Q: What are the starting sequences?

A: The target is a two-component response regulator from Paracoccaceae, possibly a single domain: MTFSDLSVLHVEDEIIVAIETASVLADLGFGSVRVAHTLKSAESLVLAERFDVALLDVNLGNGERTIELGIALRERGTHVIFASGYNKCELGERLQSFDFIEKPLSRSDIEEVIHDILTARMSA

The binder is a 66-residue minibinder: YEMEFRSLFAQIAAGANPHDRKMLIVFQDLFPELMDNRGKGDFPEKMDQDLFKLREYLREVIARNQ

Here is the predicted structure of the unmutated complex.
């Protein structure tokens, strides 16, 4: 089992954070790592490509949120993980079924969630 | 900016580090997004600041491979 057949989208408005997180994803062996700095760019990528995993920062710095994007992606079969500083309860009851990582993101947090996704894929 | 980034991308592509070559796709995703949004939106200076950050990050990547 390898990540080399899998693609991941990461959405993050802090560019250094986005790059460092993408570096972790590349080190894990994803065959395709795509990054969007804005919600508009993320929406464009989602229209053009399909992703196996999406790691979405819930709150972008301009007040935009990725919640609806994440819901749409999951409906298409993408495994969606939300990242947020402190606000899991802001996700509400509608979003309790999503995987969640508390920021700041660590390599081990990312590895753990991704490993769980691979395990779920094998069970399906 | 475009000429500078083309040179930086070429230097990373020429390097032997496979991780940095994978990351080149990420850098190439970000650069056009930042260029397209320069001077736009609620925080027009942000995109120029982010272009500066990306450029300095790429220079550090190149320097550590030497």
């Amino acid at each position: 089992m390898t990540f080399s057949d899998l693609s991941v989208l990461h959405v993050e408005d802090e560019i250094i954070v986005a790059i460092e997180t993408a570096s972790v994803l590349a080190d894990l062996g994803f065959g395709s790592v795509r990054v969007a700095h804005t919600l508009k760019s993320a929406e464009s990528l989602v229209l053009a490509e399909r992703f196996d995993v999406a790691l979405l920062d819930v709150n972008l710095g301009n007040g935009e949120r990725t919640i609806e994007l994440g819901i749409a992606l999951r409906e298409r079969g993408t495994h969606v993980i939300f990242a947020s500083g402190y606000n899991k309860c802001e996700l509400g009851e509608r979003l309790q079924s999503f995987d969640f990582i508390e920021k700041p993101l660590s390599r081990s947090d990312i590895e753990e969630v991704i490993h769980d996704i691979l395990t779920a894929r094998m069970s399906a | 900016y475009e000429m500078e980034f083309r040179s930086l991308f070429a230097q990373i592509a020429a390097g032997a580090n496979p991780h940095d070559r994978k990351m080149l796709i990420v850098f190439q995703d970000l650069f056009p997004e930042l260029m397209d949004n320069r001077g736009k939106g609620d925080f027009p200076e942000k995109m120029d600041q982010d272009l500066f950050k990306l450029r300095e990050y790429l220079r550090e990547v190149i320097a550590r491979n030497q």

The structures and binding outcomes here are all computed, and none has been measured.

Q: How does the binder sit?

A: Its second helix lies across a target helix and strand. Binder Met23, Val26, Phe27 and Leu30 cover a hydrophobic patch of target Ile15, Ile19, Ala22, Val33 and Val35. Binder Asp29 forms a salt bridge with target Arg34, and binder Glu33 hydrogen bonds around target His37, Thr38 and Ser41. The third helix meets target Ile15, Ile16 and Ile19. Each mutant is compared with the parent sequence, the best binder so far.

Q: Up, down or flat: predicted binding after Val26Leu/Leu30Ile/Glu33Ala/Asp50Glu?

A: Far down, with no reliable placement on the target. In the parent, Val26 and Leu30 both touch target Val35. Reshaping them may spoil a close fit, while alanine cannot make Glu33's side-chain hydrogen bonds.

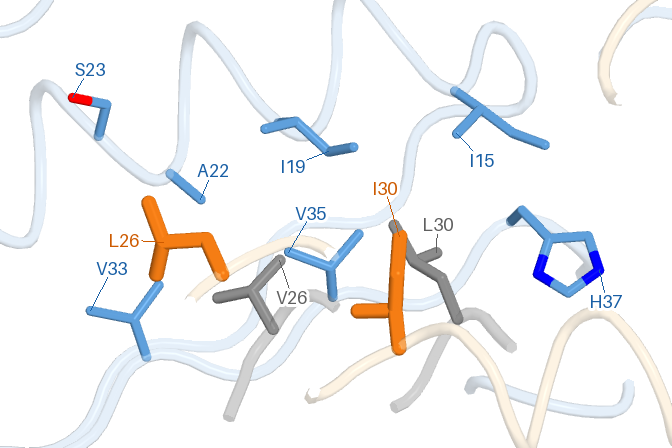
Val26Leu and Leu30Ile near target Ile19 and Val35, with old side chains gray, new ones orange and target residues blue. Only one of the repeated predictions is pictured each time, with dashes for its possible hydrogen bonds; only those that persist from model to model count as bonds in the text.

Q: Does Ile12Val/Ile25Gln/Glu33Asp undermine what the parent does well?

A: No, predicted binding keeps pace, though the parent stays. Position 12 has no steady target contact, and Gln25 lies against target Arg34 as isoleucine did. The shorter Asp33 loses target Thr38 but hydrogen bonds to His37 and Ser41.

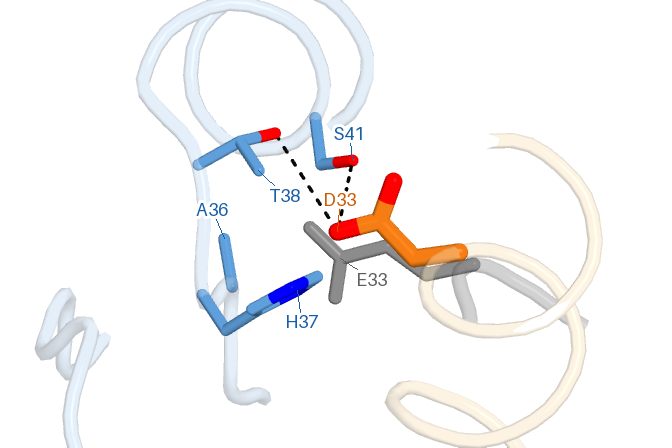
Glu33Asp beside target His37, Thr38 and Ser41.

Q: Does Lys22Ser/Met23Ser/Lys53Tyr favour binding or disfavour it?

A: The prediction disfavours it, and the pose is uncertain. The parent's Lys22 rests on target Ala26, and its Met23 on target Ile19, Ala22 and Ser23. Small, polar serines probably cover that surface poorly. Tyrosine's effect near target Ile15 and Ile16 is unclear.

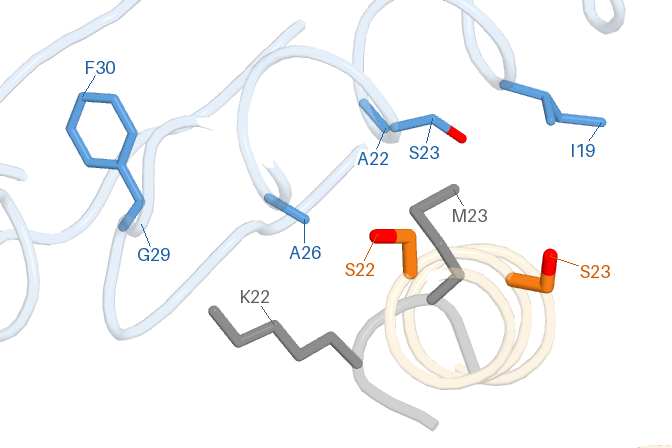
Lys22Ser and Met23Ser near target Ala22, Ser23 and Ala26.

Q: Which way does predicted binding go with Lys22Arg/Val26Leu/Leu54Ala?

A: Sharply down, without a dependable pose. Arginine keeps the charge, but leucine may crowd the spot Val26 fills among target Ala22, Val33 and Val35. Alanine also removes most of a side chain that touched target Ile15.

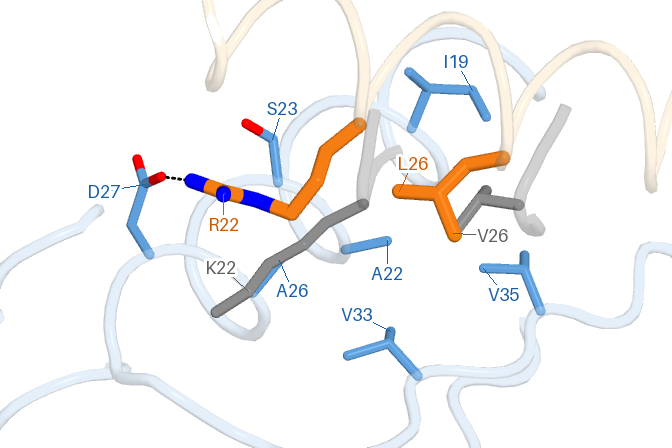
Val26Leu and Lys22Arg near target Ala22, Ala26 and Val33.

Q: Does Lys22Phe/Leu30Glu/Glu33Gln undercut the parent?

A: Yes, severely in the prediction, and no clear pose emerges. Glu30 is the likeliest cause, since it puts a charge where leucine met target Ile15, Ile19 and Val35, none of which can compensate for stripping away its water.

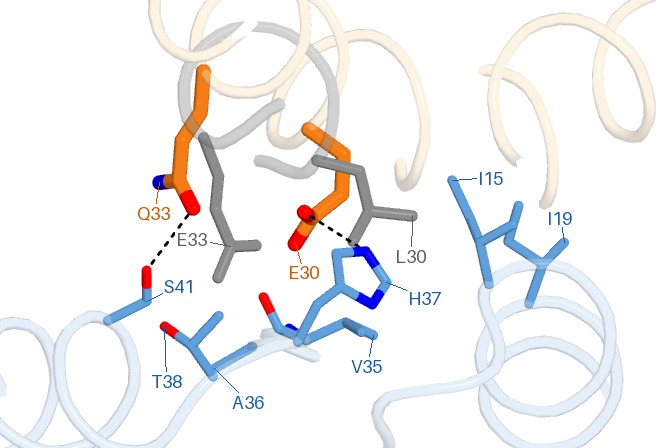
Leu30Glu and Glu33Gln near target Ile15, Val35 and His37.

Q: Is Lys22Thr/Ile25Ala/Leu34Asn/Asp50Gln favourable or unfavourable?

A: Unfavourable, as modelled. Thr22 adds contact with target Val33, and Gln50 bonds to the target's Ile15 backbone. But Ala25 loses target Arg34, and Asn34 gives up target Ile15 while hydrogen bonding to His37. The new bonds apparently fail to repay the lost packing.

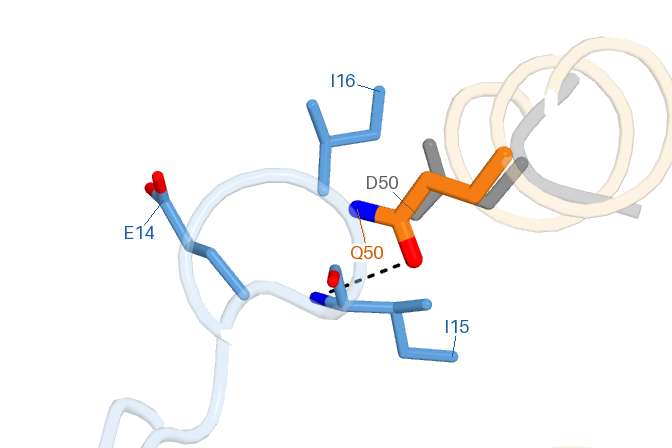
Asp50Gln beside target Glu14, Ile15 and Ile16, with the old binder laid onto the new pose.

Q: Up, down or flat for Leu30Phe/Asp50Asn/Lys53Glu?

A: Predicted binding is down. Phe30 keeps leucine's partners and adds target Ala18 and His37, but binder Asp29 loses its bond to the target's Val35 backbone, perhaps displaced by the ring. Asn50 still touches target Ile15, while Glu53 no longer does.

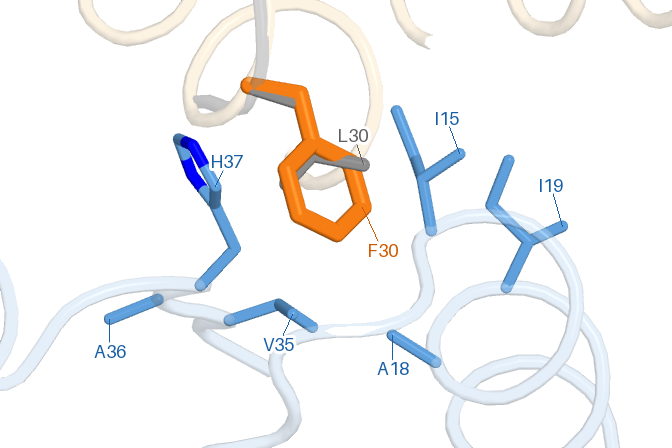
Leu30Phe among target Ile15, Ala18, Ile19 and Val35.

Q: Does Phe27Tyr/Asp29Glu/Glu33Ile/Asp50Glu undermine the parent's interface?

A: Yes, the prediction is weaker. Tyr27 still meets target Ile19, and Glu50 gains a backbone bond to target Ile15. Glu29 keeps the salt bridge but loses the target's Val35 backbone, suggesting that length matters as well as charge. Ile33 retains only nonpolar contact with target His37.

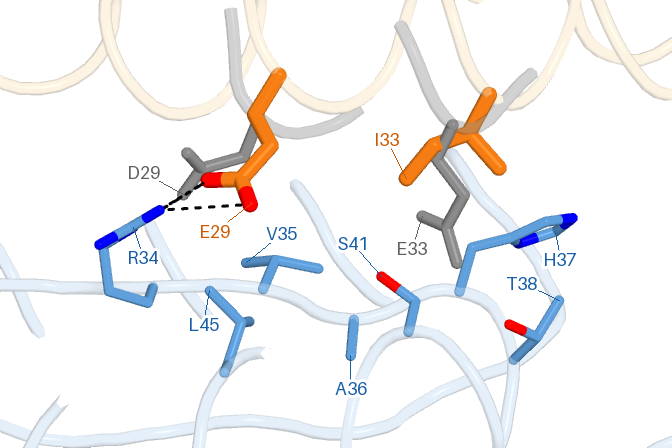
Glu33Ile and Asp29Glu near target Arg34, Val35 and His37.

Q: Does Lys22Gln/Val26Phe/Asp29Gln/Glu33Asp favour binding?

A: No, it is predicted to disfavour it. Phe26 touches more of the target helix, and Gln22 bonds to target Ser23 and Asp27, but binder His19 loses its bond to that aspartate. Neutral Gln29 bonds to the target strand's backbone yet forfeits the Arg34 salt bridge, a plausible cost.

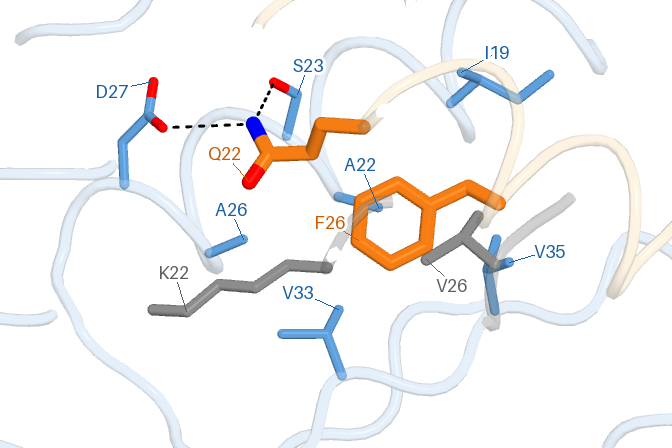
Val26Phe and Lys22Gln near target Ala22, Ser23 and Asp27.

Q: Where does predicted binding go after Leu30Ala/Met47Ser/Asp50Asn/Leu54Ile?

A: Down, and the placement is doubtful. Alanine probably leaves a gap where Leu30 met target Ile15, Ile19 and Val35. Serine also shortens position 47, where methionine reached target His37.

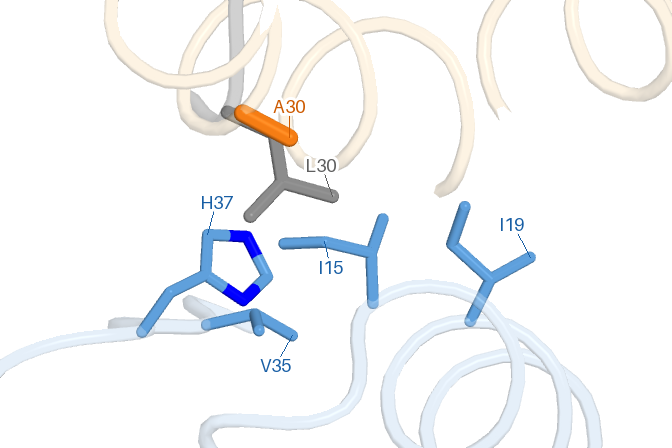
Leu30Ala facing target Ile15, Ile19 and Val35.

Q: Does Val26Phe/Leu34Arg/Asp50Glu/Tyr57Phe compromise what the parent does well?

A: Yes, predicted binding falls steeply and the pose is unresolved. Position 26 again grows bulkier, and arginine brings a charge where Leu34 met target Ile15 and His37. Either could disturb the hydrophobic centre.

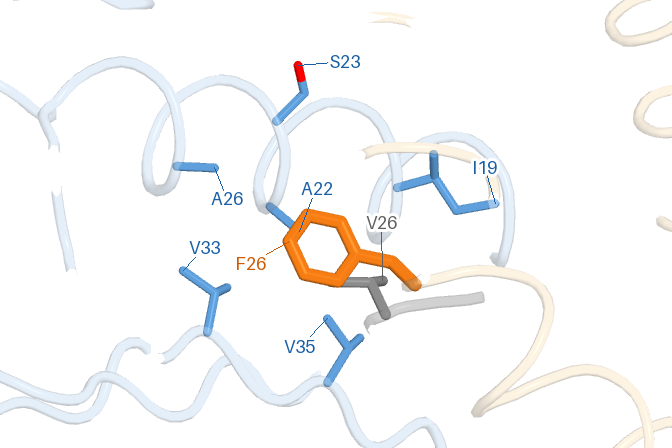
Val26Phe near target Ala22, Val33 and Val35.

Q: Does Lys22Leu/Asp50Glu/Leu54Met/Tyr57Leu help or hinder?

A: It hinders predicted binding. Leu22 keeps target Ala26 and adds Ser32, Met54 shifts from target Ile15 to Ile19, and binder Met47 loses target His37. Glu50 and Leu57 keep their partners. These modest changes offer no clear explanation.

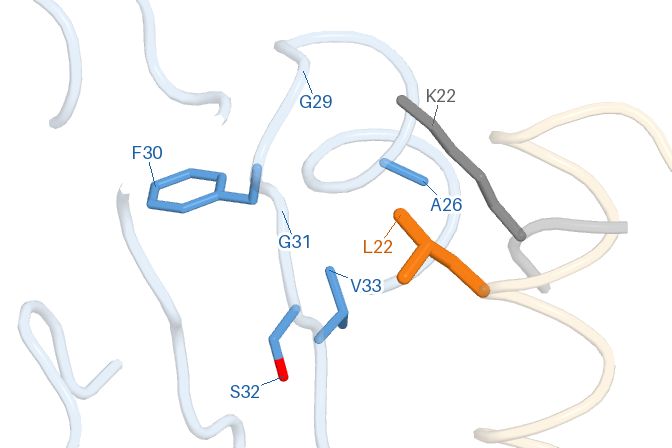
Lys22Leu near target Ala26, Gly31 and Ser32.

Q: Up, down or flat after Lys22Tyr/Asp29Tyr/Glu33Phe/Lys46Glu?

A: Far down in the prediction, with no trustworthy pose. Aromatic rings replace charged side chains along the second helix, removing the acid that pairs with target Arg34. Glu46 may also repel target Asp13, whose backbone the lysine bonded to.

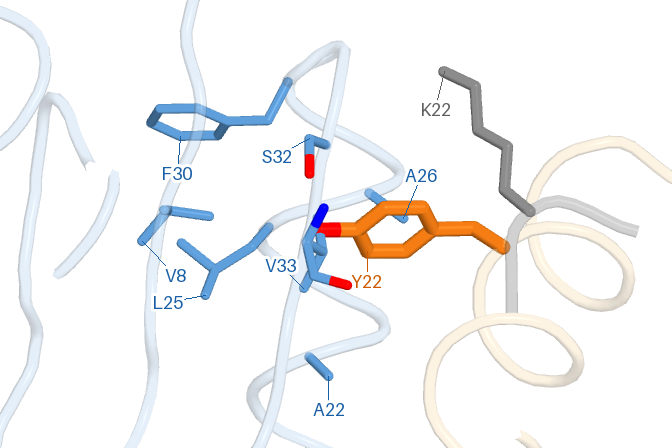
Lys22Tyr near target Ala26, Phe30 and Val33, with the mutant laid onto the parent's pose.

Q: Does Val26Ile/Leu30Phe/Leu34His/Lys46Leu undermine the parent?

A: Yes, heavily as computed, leaving the pose uncertain. Enlarging positions 26 and 30 together may overfill the space over target Val35. His34 is more polar beside target Ile15, and Leu46 cannot make lysine's hydrogen bond.

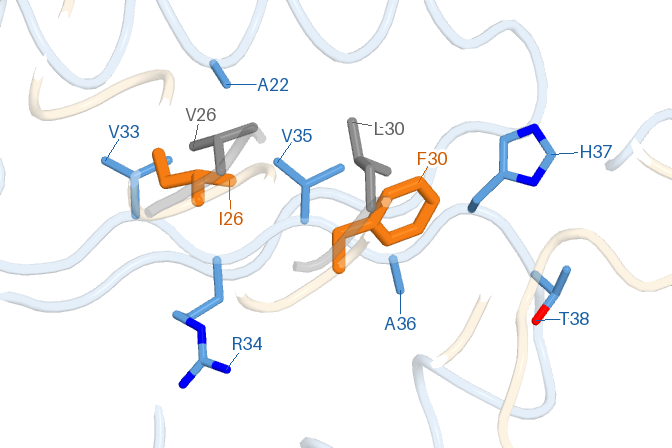
Val26Ile and Leu30Phe near target Val33, Val35 and His37, with the mutant laid onto the parent's pose.

Q: Does Ile25Gln/Glu33Asp/Asp50Leu favour binding or disfavour it?

A: The prediction strongly favours it, and this becomes the parent sequence. Gln25 and Asp33 make the same contacts as in the mutant that kept pace. That points to Leu50, although the earlier mutant also carried Ile12Val. Leucine replaces a charge against target Ile15, plausibly a better match, and binder Lys46 and Gln49 now touch that isoleucine too.

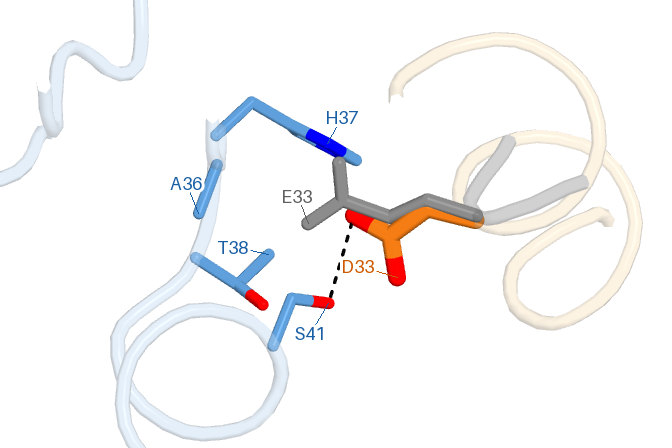
Glu33Asp near target Ala36, His37 and Ser41.

Q: Which way does predicted binding move with Tyr1Phe/Gly15Leu/His19Thr/Lys40Glu?

A: Up, and all four substitutions carry forward. Only position 19 steadily touches the target, where threonine keeps Ala26 but loses histidine's bond to Asp27. Binder Lys46 trades its bond to target Asp13 for contact with His37. The contacts do not explain the gain, though replacing Gly15 might steady the binder's first helix.

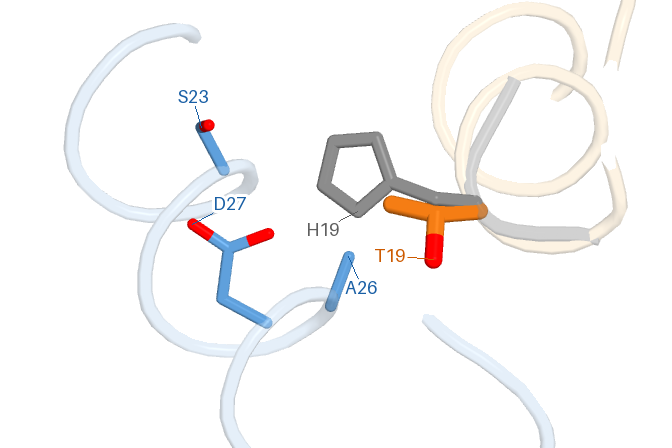
His19Thr beside target Ser23, Ala26 and Asp27.

Q: Does Met3Pro/Asp33His/Leu34Ile/Leu58Met undermine this parent?

A: No, it builds on it in the prediction and becomes the parent. His33 rests against target Ser41 without aspartate's hydrogen bonds, so those appear dispensable. Ile34 keeps target Ile15 and His37, binder Leu30 regains target Ile15, and binder Lys46 recovers its backbone bond. Positions 3 and 58 lack steady target contacts, and no single substitution can take the credit.

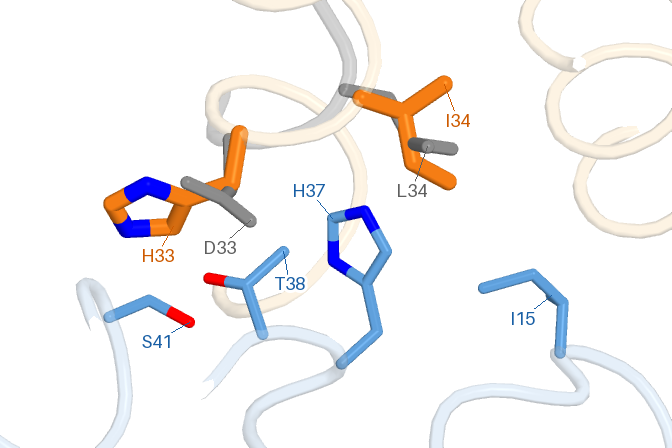
Asp33His and Leu34Ile near target Ile15, His37 and Ser41.

Q: Is Phe27Lys/Leu30Phe/His33Phe favourable or unfavourable?

A: Strongly unfavourable as modelled, with no convincing pose. Lysine puts a charge where Phe27 covered target Ile19, and rings at 30 and 33 may fit poorly around target Val35 and Ser41.

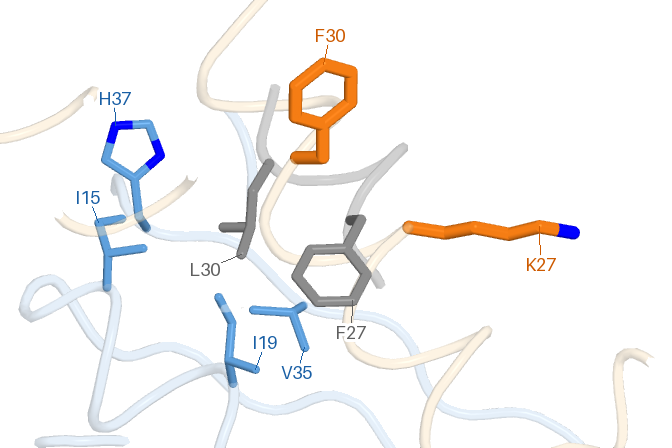
Leu30Phe and Phe27Lys near target Ile19 and Val35, with the mutant laid onto the parent's pose.

Q: Up, down or flat for Phe27Asn/Asp29Leu/Asn37Asp/Lys46Leu?

A: Predicted binding drops steeply, and the placement is unreliable. Asn27 offers target Ile19 little hydrophobic cover, and the leucines cannot make the parent's polar links to target Arg34, Val35 and Asp13. Binder Asn37 only grazed the target, so probably matters less.

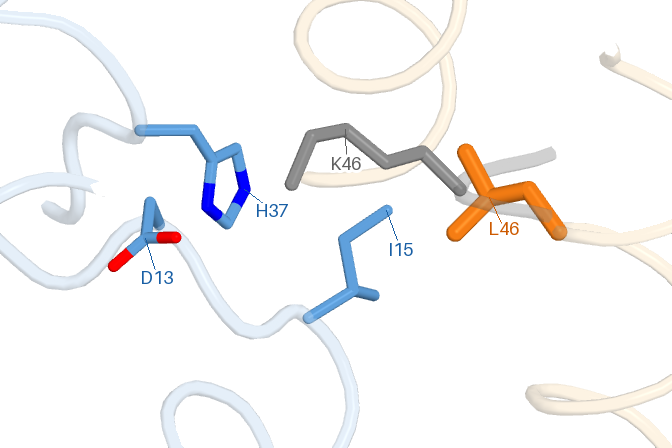
Lys46Leu near target Asp13, Ile15 and His37.

Q: Which design is best overall?

A: The one carrying Tyr1Phe/Met3Pro/Gly15Leu/His19Thr/Ile25Gln/Glu33His/Leu34Ile/Lys40Glu/Asp50Leu/Leu58Met. Its modelled interface is confident, and its predicted binding is far better than the start's: FEPEFRSLFAQIAALANPTDRKMLQVFQDLFPHIMDNRGEGDFPEKMDQLLFKLREYMREVIARNQ

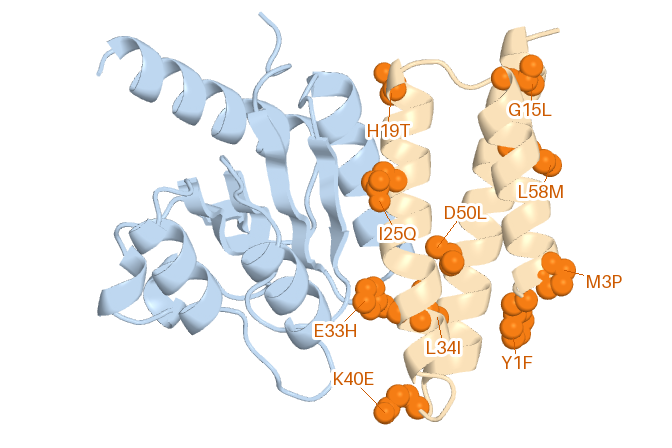
The final complex, with the target pale blue, the binder pale orange and side chains that differ from the start as orange spheres.

Q: What does this target want from a binder?

A: The predictions favour closely fitted hydrophobic side chains over the target's Ile15, Ile19, Ala22 and Val35. On the binder, that means a small Val26, an aromatic Phe27, Leu30, and leucine or isoleucine at 34, with Met23 alongside. Leucine at 50, against target Ile15, is the best-supported improvement.

Around that centre, they favour binder Asp29, which reaches both target Arg34 and the Val35 backbone. The best design also keeps Lys22 by the target's Phe30 backbone, Lys46 by its Asp13 backbone, and Lys53 in a salt bridge with its Glu20. Binder position 25 accepts isoleucine or glutamine, and 33 accepts glutamate, aspartate or histidine.

The changes to avoid are extra bulk at binder position 26, resizing 30, polar or charged side chains at 27, 30 or 34, and replacing Asp29. Substitutions always came in groups, so these preferences are inferences, but extra contacts or hydrogen bonds alone repeatedly fail to improve predicted binding.